The target is a nucleotidyltransferase substrate binding protein of the HI0074 family, from bacteria.

Target sequence: MIDPIPRWAYRFDNYHRALILLEEAINLDRPLSQLEKEGLIQRFEYTMELAWKTLKDYLESEGLVLEPITPRTIIRSAFEARIIHQGDTWQQALDARNRMAHTYNLATFERVLTEIRDHYFTAFKELDEFLAPRRLEIDPP

Starting binder, a nanobody, numbered straight along its chain: EVQLVESGGGLVQTGDSLRLSCAASGSRFDVLEEAWFRQAPGKQRELVARVTSPRWFDYADFAKVRFTISRDTAKQTVYLQMSSLRPEDTAVYYCAVHVNFRSYWGQGTQVTVSS

The two are predicted to dock like this:
Amino acid sequence: MIDPIPRWAYRFDNYHRALILLEEAINLDRPLSQLEKEGLIQRFEYTMELAWKTLKDYLESEGLVLEPITPRTIIRSAFEARIIHQGDTWQQALDARNRMAHTYNLATFERVLTEIRDHYFTAFKELDEFLAPRRLEIDPP
Amino acid sequence: EVQLVESGGGLVQTGDSLRLSCAASGSRFDVLEEAWFRQAPGKQRELVARVTSPRWFDYADFAKVRFTISRDTAKQTVYLQMSSLRPEDTAVYYCAVHVNFRSYWGQGTQVTVSS
């Protein structure tokens, strides 16, 4: 039996869907309710999780041995492999995700929302632009 | 299953314009992106343009100024408008769609640009 879809491609499909939903939240043309802000942060956290797991699966598919397997080491390896280019932004995104998992300080919350809109979403989109053509090639004619 | 049929290719002269069409049929419940690729003789297949859901556009450097991807959702058709064609644009052009966790490809349409 041939496996028609490698794991990184499956994770990428979910990453792409999560990224679309995150973009819809950041582009609402109105003030967000508190529930909507919490939803946006939750979507950011989910997207970040999918990003580093997709990168892990992709790097392994390219033959890299990844140790230790942590979000930080995976992001570093992806930067070194020239898959992502905004290494500092990605590390800051990981820091933001970790802070939001444990802290609901109002000032921190609003700062992270701004950082997602201004910096992190662009970095996530660049990863999508790298992987999408490669995803399409998995089921060639 | 999705089937794609490209059309609109042919022999044209340097400087001409050409519009490629890609008609889709079959199940299209969750189209995530649509794209055009090309492959010249002896070269690797390369992305020309893609549009994603929601309507993000991405173009290869050679296509950014001269080519435009668009879609007509009602007709389930994706277009590639090519202008200012050059001999180096000579290639087989393929459309591709990503839907239902699968990528589907058309048979390709030949574009030949003479000097």
């Amino acid at each position: 039996m041939i496996d028609p879809i490698p794991r990184w491609a499956y994770r990428f499909d979910n990453y792409h869907r999560a990224l679309i939903l995150l973009e819809e939240a950041i582009n609402l043309d109105r003030p967000l309710s508190q529930l909507e802000k919490e939803g946006l942060i939750q979507r950011f956290e989910y997207t970040m999780e999918l990003a580093w797991k997709t990168l892990k699966d992709y790097l392994e598919s390219e033959g890299l041995v990844l140790e230790p397997i942590t979000p930080r080491t995976i992001i570093r390896s992806a930067f070194e492999a020239r898959i992502i280019h905004q290494g500092d932004t990605w590390q800051q995104a990981l820091d933001a995700r970790n802070r939001m998992a444990h802290t609901y300080n109002l000032a921190t919350f609003e700062r992270v929302l701004t950082e997602i809109r201004d910096h992190y979403f662009t970095a996530f989109k660049e990863l999508d632009e790298f992987l999408a053509p490669r995803r399409l090639e998995i089921d060639p004619p | 299953e999705v089937q794609l049929v490209e059309s609109g290719g042919g022999l044209v002269q340097t400087g001409d314009s050409l519009r490629l069409s890609c008609a889709a049929s079959g199940s299209r419940f969750d189209v995530l992106e649509e794209a055009w690729f090309r492959q010249a003789p002896g070269k690797q297949r390369e992305l020309v343009a893609r549009v994603t859901s929601p309507r993000w556009f991405d173009y290869a450097d050679f296509a950014k100024v001269r080519f435009t991807i668009s879609r007509d959702t009602a007709k389930q058709t994706v277009y590639l408008q090519m202008s200012s064609l050059r001999p180096e644009d000579t290639a087989v052009y393929y459309c591709a769609v990503h839907v239902n966790f699968r990528s589907y490809w058309g048979q390709g349409t030949q574009v030949t640009v003479s000097s």

Structures and outcomes alike are computed, not measured: each effect comes from comparing how a structure prediction model scores the interfaces.

The first round makes one mutation, H98T, in the binder's CDR3. The starting binder has no reliably modelled position on the target, so what His98 touches cannot be said. The binder bearing H98T is predicted to engage the target less tightly than the incumbent does. Thr98 gains no dependable contact either, so the contacts offer no reason. The incumbent remains the starting binder.

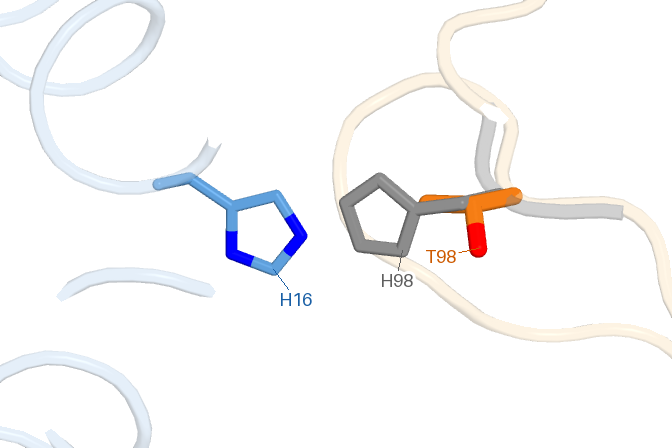
H98T with the old binder laid onto the new pose, near target His16; the old side chain is gray, the new one orange and the target blue. Only one of the repeated predictions is pictured each time, with dashes for its possible hydrogen bonds; a bond that most other predictions lack is treated as absent in the text.

The next round combines D30R and L32V in CDR1, R50I in CDR2 and F101Y in CDR3. The contacts of all four old residues are still unknown. Once D30R + L32V + R50I + F101Y is introduced, the modelled interaction between binder and target weakens. No trustworthy pose appears, so the loss cannot be assigned to any one mutation. None is kept.

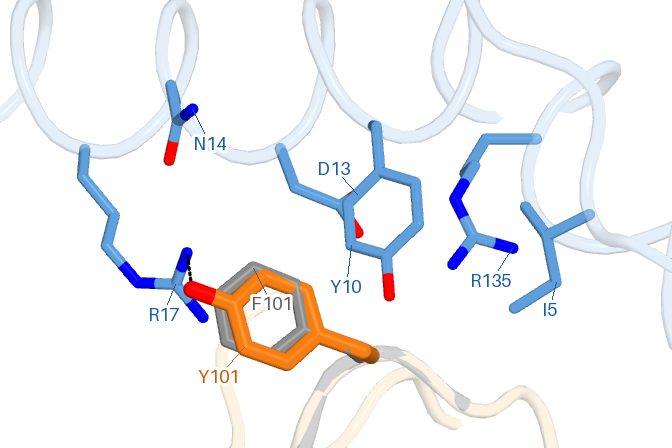
F101Y, with target residues Tyr10, Asp13, Asn14, Arg17 and Arg135 among those drawn.

Position 98 returns with H98L, again replacing a histidine whose contacts are undefined. Compared with the incumbent, H98L is predicted to enhance affinity for the target greatly. The model now places the binder with confidence, and Leu98 rests against the target's Arg135. Leucine is non-polar where histidine and threonine are polar, which may be what this spot favors. H98L is carried forward.

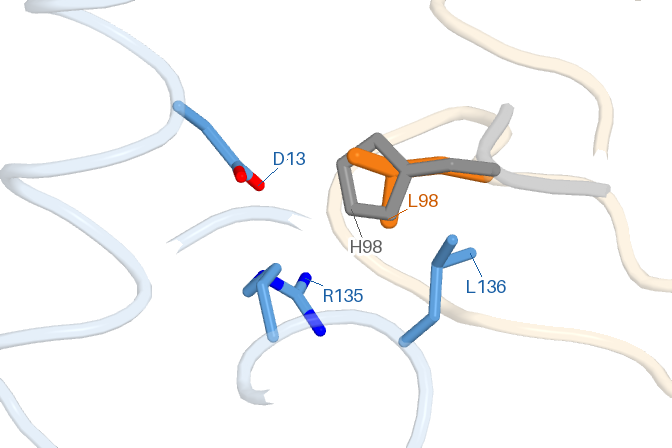
H98L, with target residues Asp13, Arg135 and Leu136.

R102L also falls in CDR3. In the incumbent, Arg102 makes only slight contact with the target's Arg135. Predicted target affinity versus the incumbent is far lower. Leu102 has no dependable contact, because the confident pose is gone. So light a contact, between two positively charged residues, does not explain so large a loss. Arg102 stays.

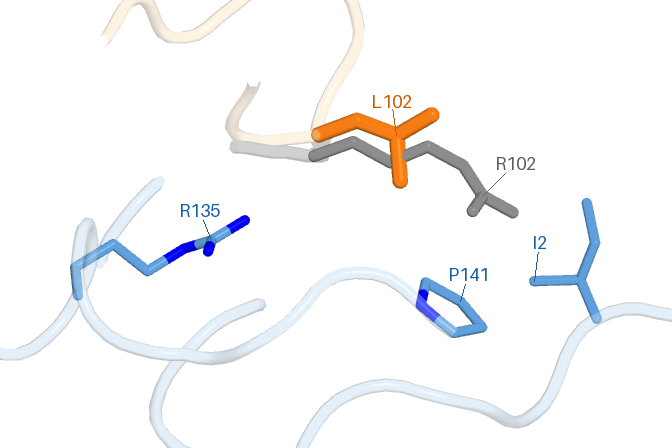
R102L laid onto the earlier design's pose, with target residues Ile2, Arg135 and Pro141.

R50Y changes a CDR2 residue that does visible work: the binder's Arg50 forms a salt bridge with the target's Asp128 and lies against Ala132. By prediction, R50Y appears to compromise binding severely. The reliable pose disappears, and Tyr50 has no defined partner. Tyrosine carries no positive charge to pair with Asp128, a likely reason for the drop. The incumbent keeps Arg50.

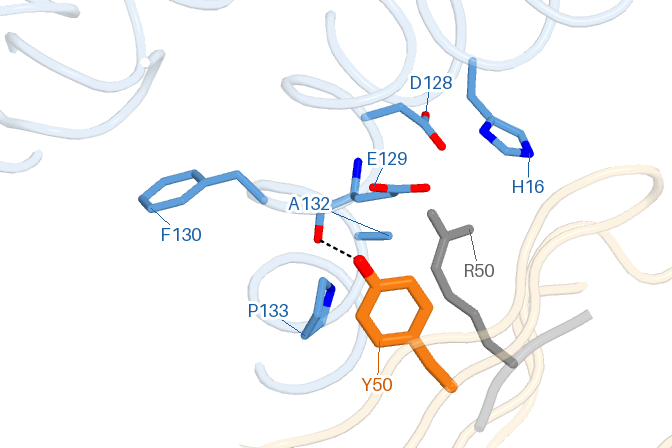
R50Y, with target residues His16, Asp128, Glu129 and Ala132 among those drawn.

Four mutations come together next: R55E and D58E in CDR2, F101Y and R102H in CDR3. Arg55 lightly meets the target's Glu23 and Asn27. Asp58 lies against Glu129 despite their like charges. Phe101 packs against Tyr10 and Asp13, and its backbone hydrogen-bonds to Arg135, which Arg102 only grazes. The binder bearing R55E + D58E + F101Y + R102H is predicted to engage the target far less tightly than the incumbent does. No confident contacts survive. R55E sets a negative charge near acidic Glu23, which may contribute, but the four effects cannot be separated. All are dropped.

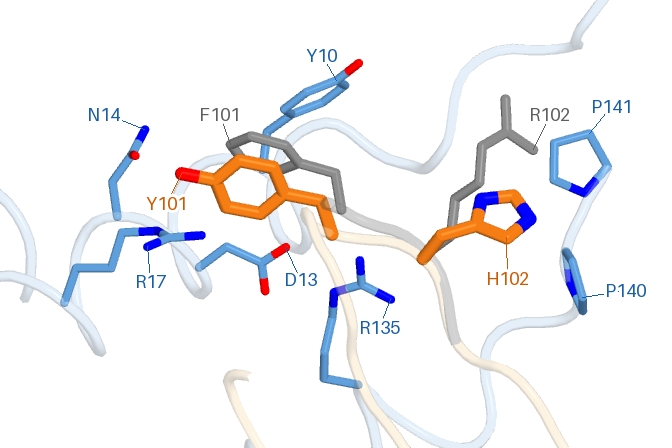
F101Y and R102H laid onto the earlier design's pose, with target residues Tyr10, Asp13, Arg17 and Arg135 among those drawn.

E33F lies in CDR1, where Glu33 has only marginal contact with the target's His16, Ala132 and Leu136. Once E33F is introduced, the predicted interaction between this binder and the target strengthens greatly. Phe33 packs firmly against those three residues and Phe12 as well. Elsewhere, Leu32 gains a backbone hydrogen bond to His16, and Trp56 gains packing on Ile20 and a hydrogen bond to Glu129, while Thr52 loses its hydrogen bond to His16. A large aromatic ring probably suits this largely non-polar patch better than a charged side chain. E33F joins H98L in the incumbent.

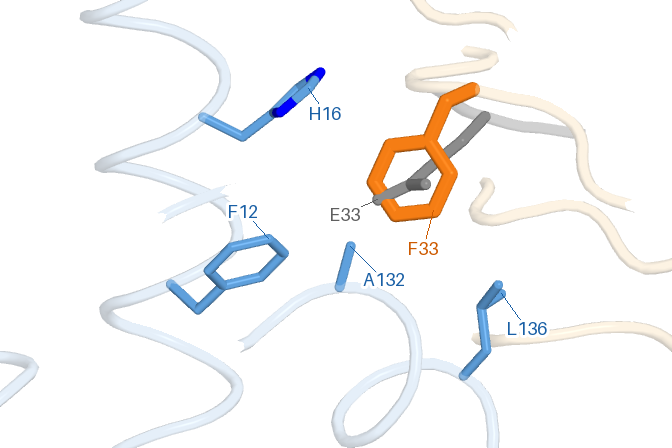
E33F, with target residues Phe12, His16, Ala132 and Leu136.

D58T addresses the like charges in CDR2, where the binder's Asp58 sits against the target's Glu129. Compared with the incumbent, D58T is predicted to preserve affinity for the target, with little change either way. Thr58 still lies against Glu129 and now hydrogen-bonds to it. Removing the charge clash looks favorable on paper, yet the prediction barely responds, and the contacts do not say why. Asp58 is retained.

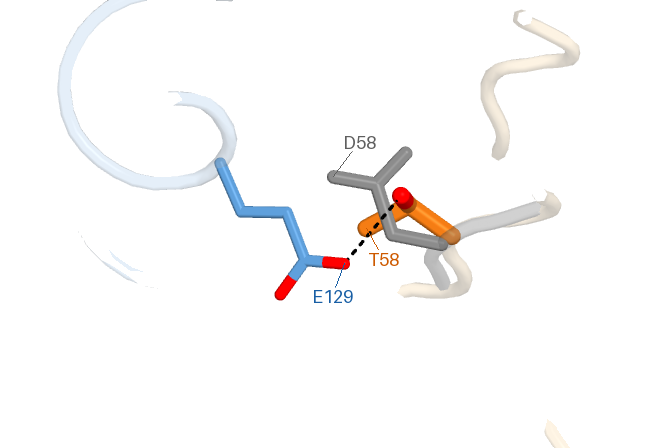
D58T beside target Glu129.

The next round joins F29Y and D30E in CDR1, T52V in CDR2 and F101G in CDR3. Phe29 and Asp30 have no lasting contact with the target. Thr52 packs against His16 and Ile20. Phe101 covers Tyr10, Asp13, Asn14 and Arg17, with its backbone hydrogen-bonded to Arg135. Predicted target affinity versus the incumbent is higher, a clear gain. Glu30 now packs against Arg17 and forms a salt bridge with it, as opposite charges allow. Val52 keeps its predecessor's contacts, Tyr29 adds none, and Gly101 gives up the side-chain packing but keeps the backbone hydrogen bond. Leu32 loses its contact with Arg17. The new salt bridge may help, but no single mutation can claim the gain. All four are carried forward.

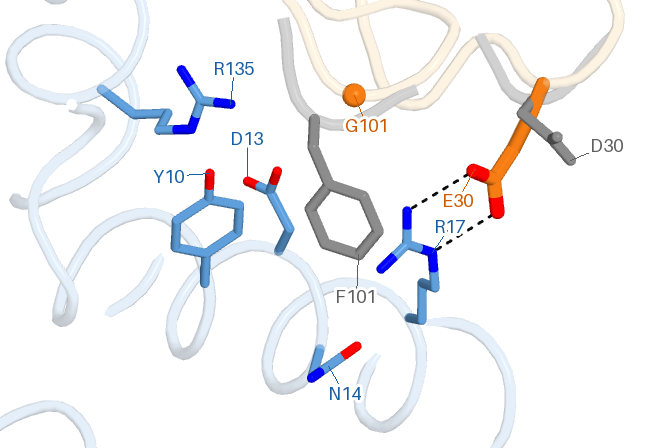
F101G and D30E, with target residues Tyr10, Asp13, Asn14, Arg17 and Arg135.

L32I, D58F, A96G and S103T are tried together. Leu32 packs on the target's Asp13 and His16, with a backbone hydrogen bond to His16. Asp58 lies against Glu129, and Ala96 against Leu136. Ser103 also packs on Leu136, and its side chain hydrogen-bonds to the backbone of Leu136 and Ile138. By prediction, L32I + D58F + A96G + S103T appears to compromise binding severely. Ile32 keeps only the packing on His16, Phe58 still touches Glu129, Gly96 loses its contact, and Thr103 keeps its packing but not its hydrogen bonds. Glu30 no longer packs on Arg17. Arg50 gains a hydrogen bond to His16 and a salt bridge with Glu129, evidently too little to compensate. The lost contacts fit the decline, though its main source is unresolved. The incumbent is unchanged.

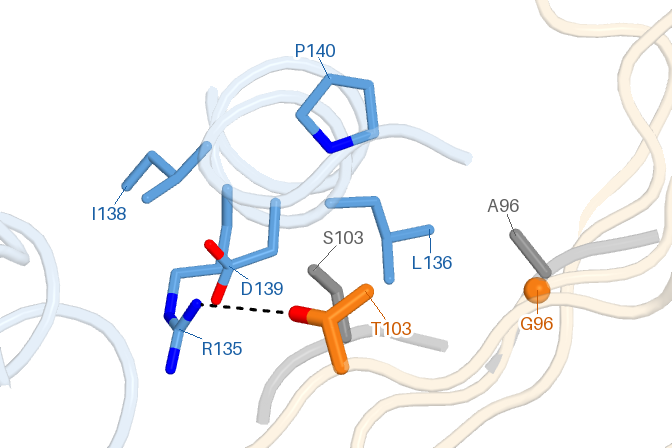
S103T and A96G, with target residues Arg135, Leu136, Ile138, Asp139 and Pro140.

L32F tests Leu32 alone, with its packing on Asp13 and His16 and its backbone hydrogen bond to His16. The binder bearing L32F is predicted to engage the target about as tightly as the incumbent does. Phe32 reaches Arg17 as well, but the backbone hydrogen bond goes, as does packing on His16 by Val52 and Trp56. Gains from the larger ring may roughly offset these losses. Leu32 is kept.

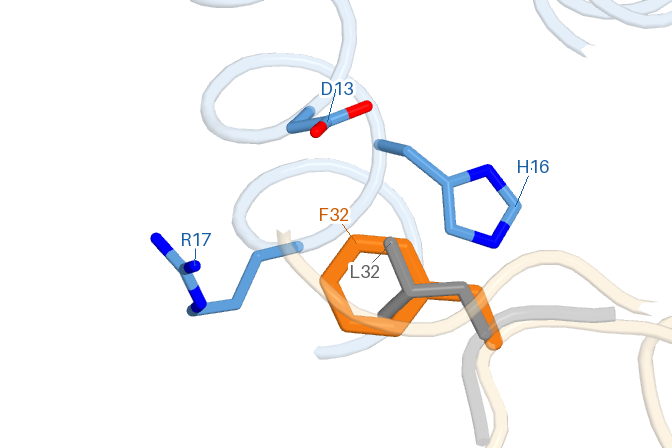
L32F, with target residues Asp13, His16 and Arg17.

L98W replaces the CDR3 leucine that packs against the target's Arg135. Once L98W is introduced, the predicted interaction between this binder and the target weakens greatly. Trp98 has no dependable contact, as the pose itself is no longer confident. Tryptophan is also non-polar in the main, so its much greater bulk is the likelier problem. Leu98 remains.

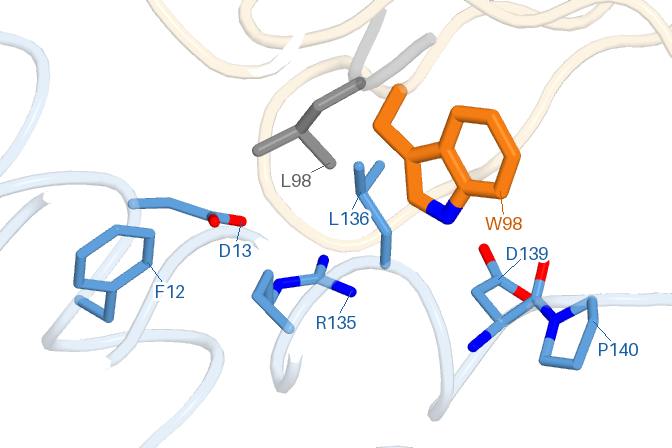
L98W, with target residues Phe12, Asp13, Arg135 and Leu136 among those drawn.

R55K exchanges one positively charged CDR2 residue for another; Arg55 packs on the target's Asn27. Compared with the incumbent, R55K is predicted to preserve affinity for the target. Lys55 lies only loosely near Glu23 and Asn27. The unchanged charge may explain the small effect. Arg55 is retained.

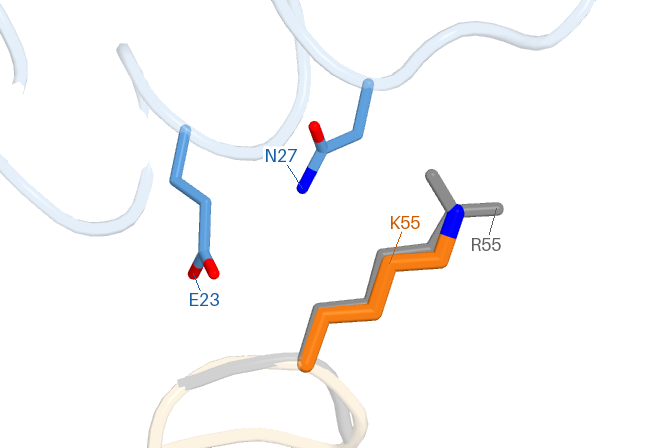
R55K, with target residues Glu23 and Asn27.

S53T alters a CDR2 serine that hydrogen-bonds to the target's Glu23. Predicted target affinity versus the incumbent is similar. Thr53 preserves that hydrogen bond and adds packing on Glu23, while Leu47 loses contact with Pro133 and Trp56 with Glu23. Both side chains carry a hydroxyl, which probably explains the near-equivalence. Ser53 stays.

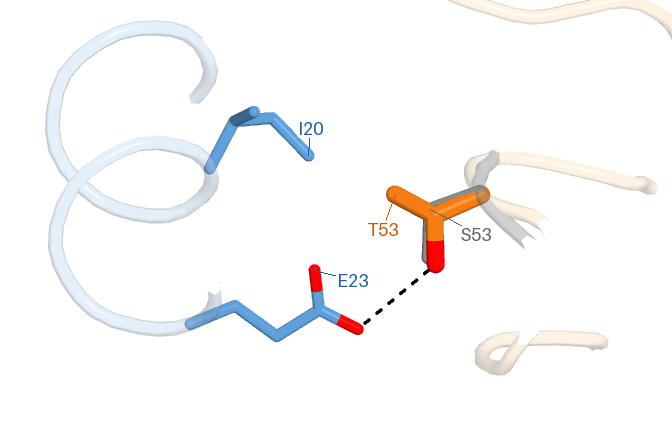
S53T, with target residues Ile20 and Glu23.

V97I enlarges a CDR3 side chain that only skims the target's Leu136. By prediction, V97I appears to be neutral for binding. Ile97 skims Leu136 in the same way, so one non-polar side chain seems simply to stand in for another. The incumbent keeps Val97.

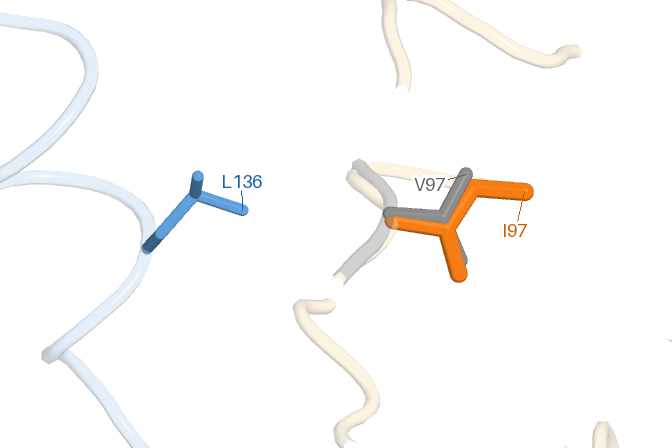
V97I beside target Leu136.

V97F puts an aromatic ring at the same position, where Val97 has that slight contact with Leu136. The binder bearing V97F is predicted to engage the target about as tightly as the incumbent does. Phe97 touches Leu136 no more firmly, although Ser103 gains a hydrogen bond to Asp139. Position 97 is probably too marginal for size to matter much. Val97 stays.

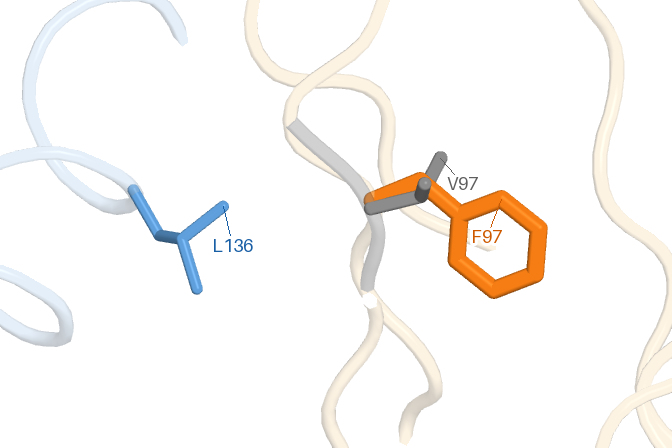
V97F beside target Leu136.

R55T removes the positive charge from position 55, where Arg55 packs on Asn27. Once R55T is introduced, the predicted interaction between this binder and the target persists essentially unaltered. Thr55 hydrogen-bonds to both Glu23 and Asn27, while Leu47 loses its packing on Pro133. The new polar contacts may make up for the lost charge. Arg55 is kept.

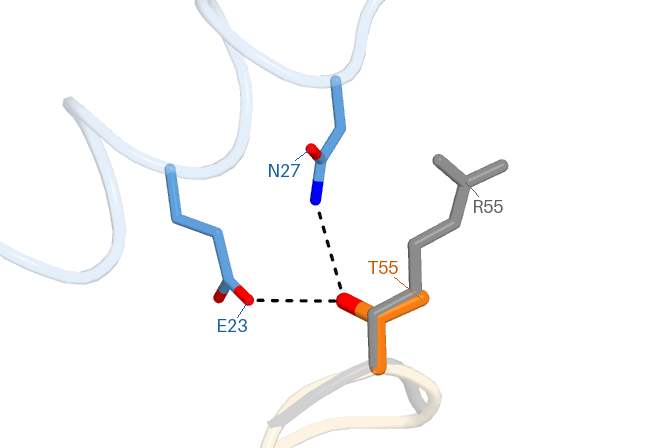
R55T, with target residues Glu23 and Asn27.

F57Y adds a hydroxyl to a CDR2 ring that has only glancing contact with the target's Glu129. Compared with the incumbent, F57Y is predicted to preserve affinity for the target. Tyr57 has the same glancing contact, and Leu47 again loses Pro133. The hydroxyl finds no new partner, which fits the lack of change. Phe57 remains.

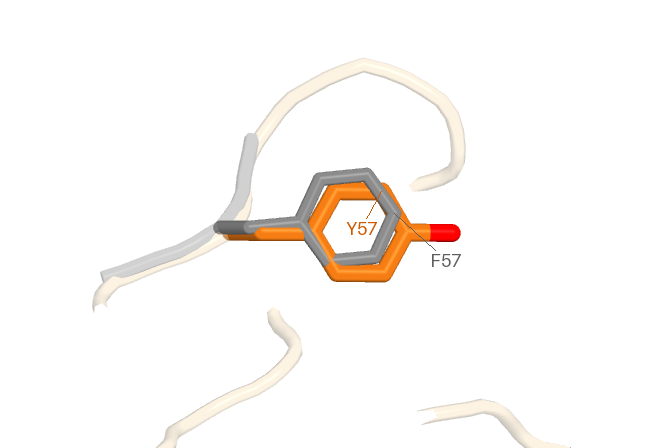
F57Y, with no target residue close enough to be drawn.

The best design overall is therefore the starting binder with F29Y + D30E + E33F + T52V + H98L + F101G, and its predicted affinity is far higher than the starting binder's.

Final binder: EVQLVESGGGLVQTGDSLRLSCAASGSRYEVLFEAWFRQAPGKQRELVARVVSPRWFDYADFAKVRFTISRDTAKQTVYLQMSSLRPEDTAVYYCAVLVNGRSYWGQGTQVTVSS

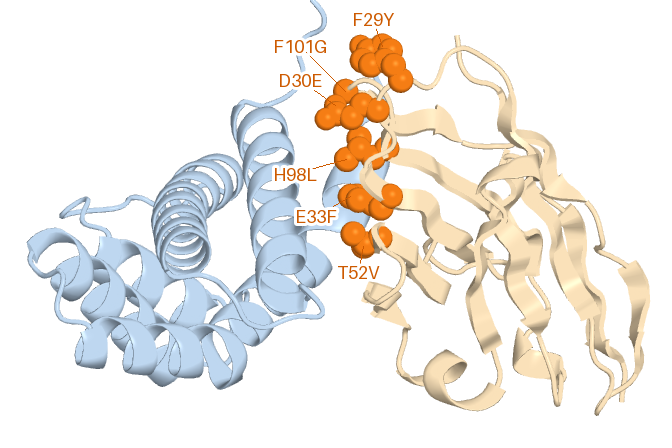
The whole final complex, target pale blue and binder pale orange, with side chains that differ from the start as orange spheres.

For this target, the predictions favor a binder with a non-polar center and well-placed charges around it. Position 33 wants a large aromatic side chain against Phe12, His16, Ala132 and Leu136. Position 98 wants a mid-sized non-polar one against Arg135: leucine serves, while histidine, threonine and tryptophan all fare worse. Position 50 wants arginine, paired with Asp128. Arginine at 102 is also worth keeping, though its contacts do not show why.

Other lessons are less certain because mutations came together. Glutamate at 30 can pair with Arg17, and glycine is acceptable at 101 in that same combination. Ser103, hydrogen-bonded to the backbone of Leu136 and Ile138, and Ala96, packed on Leu136, are best left alone until tested singly. Trp56 has the broadest contacts, spanning His16 to Asp128, but was never varied.

Positions 32, 53, 55, 57, 58 and 97 tolerate at least some single substitutions with little predicted change, so they offer freedom more than gain. The things to avoid are losing the positive charge at 50, placing polar or very bulky side chains at 98, and changing several contact residues at once, which hides the cause of any loss.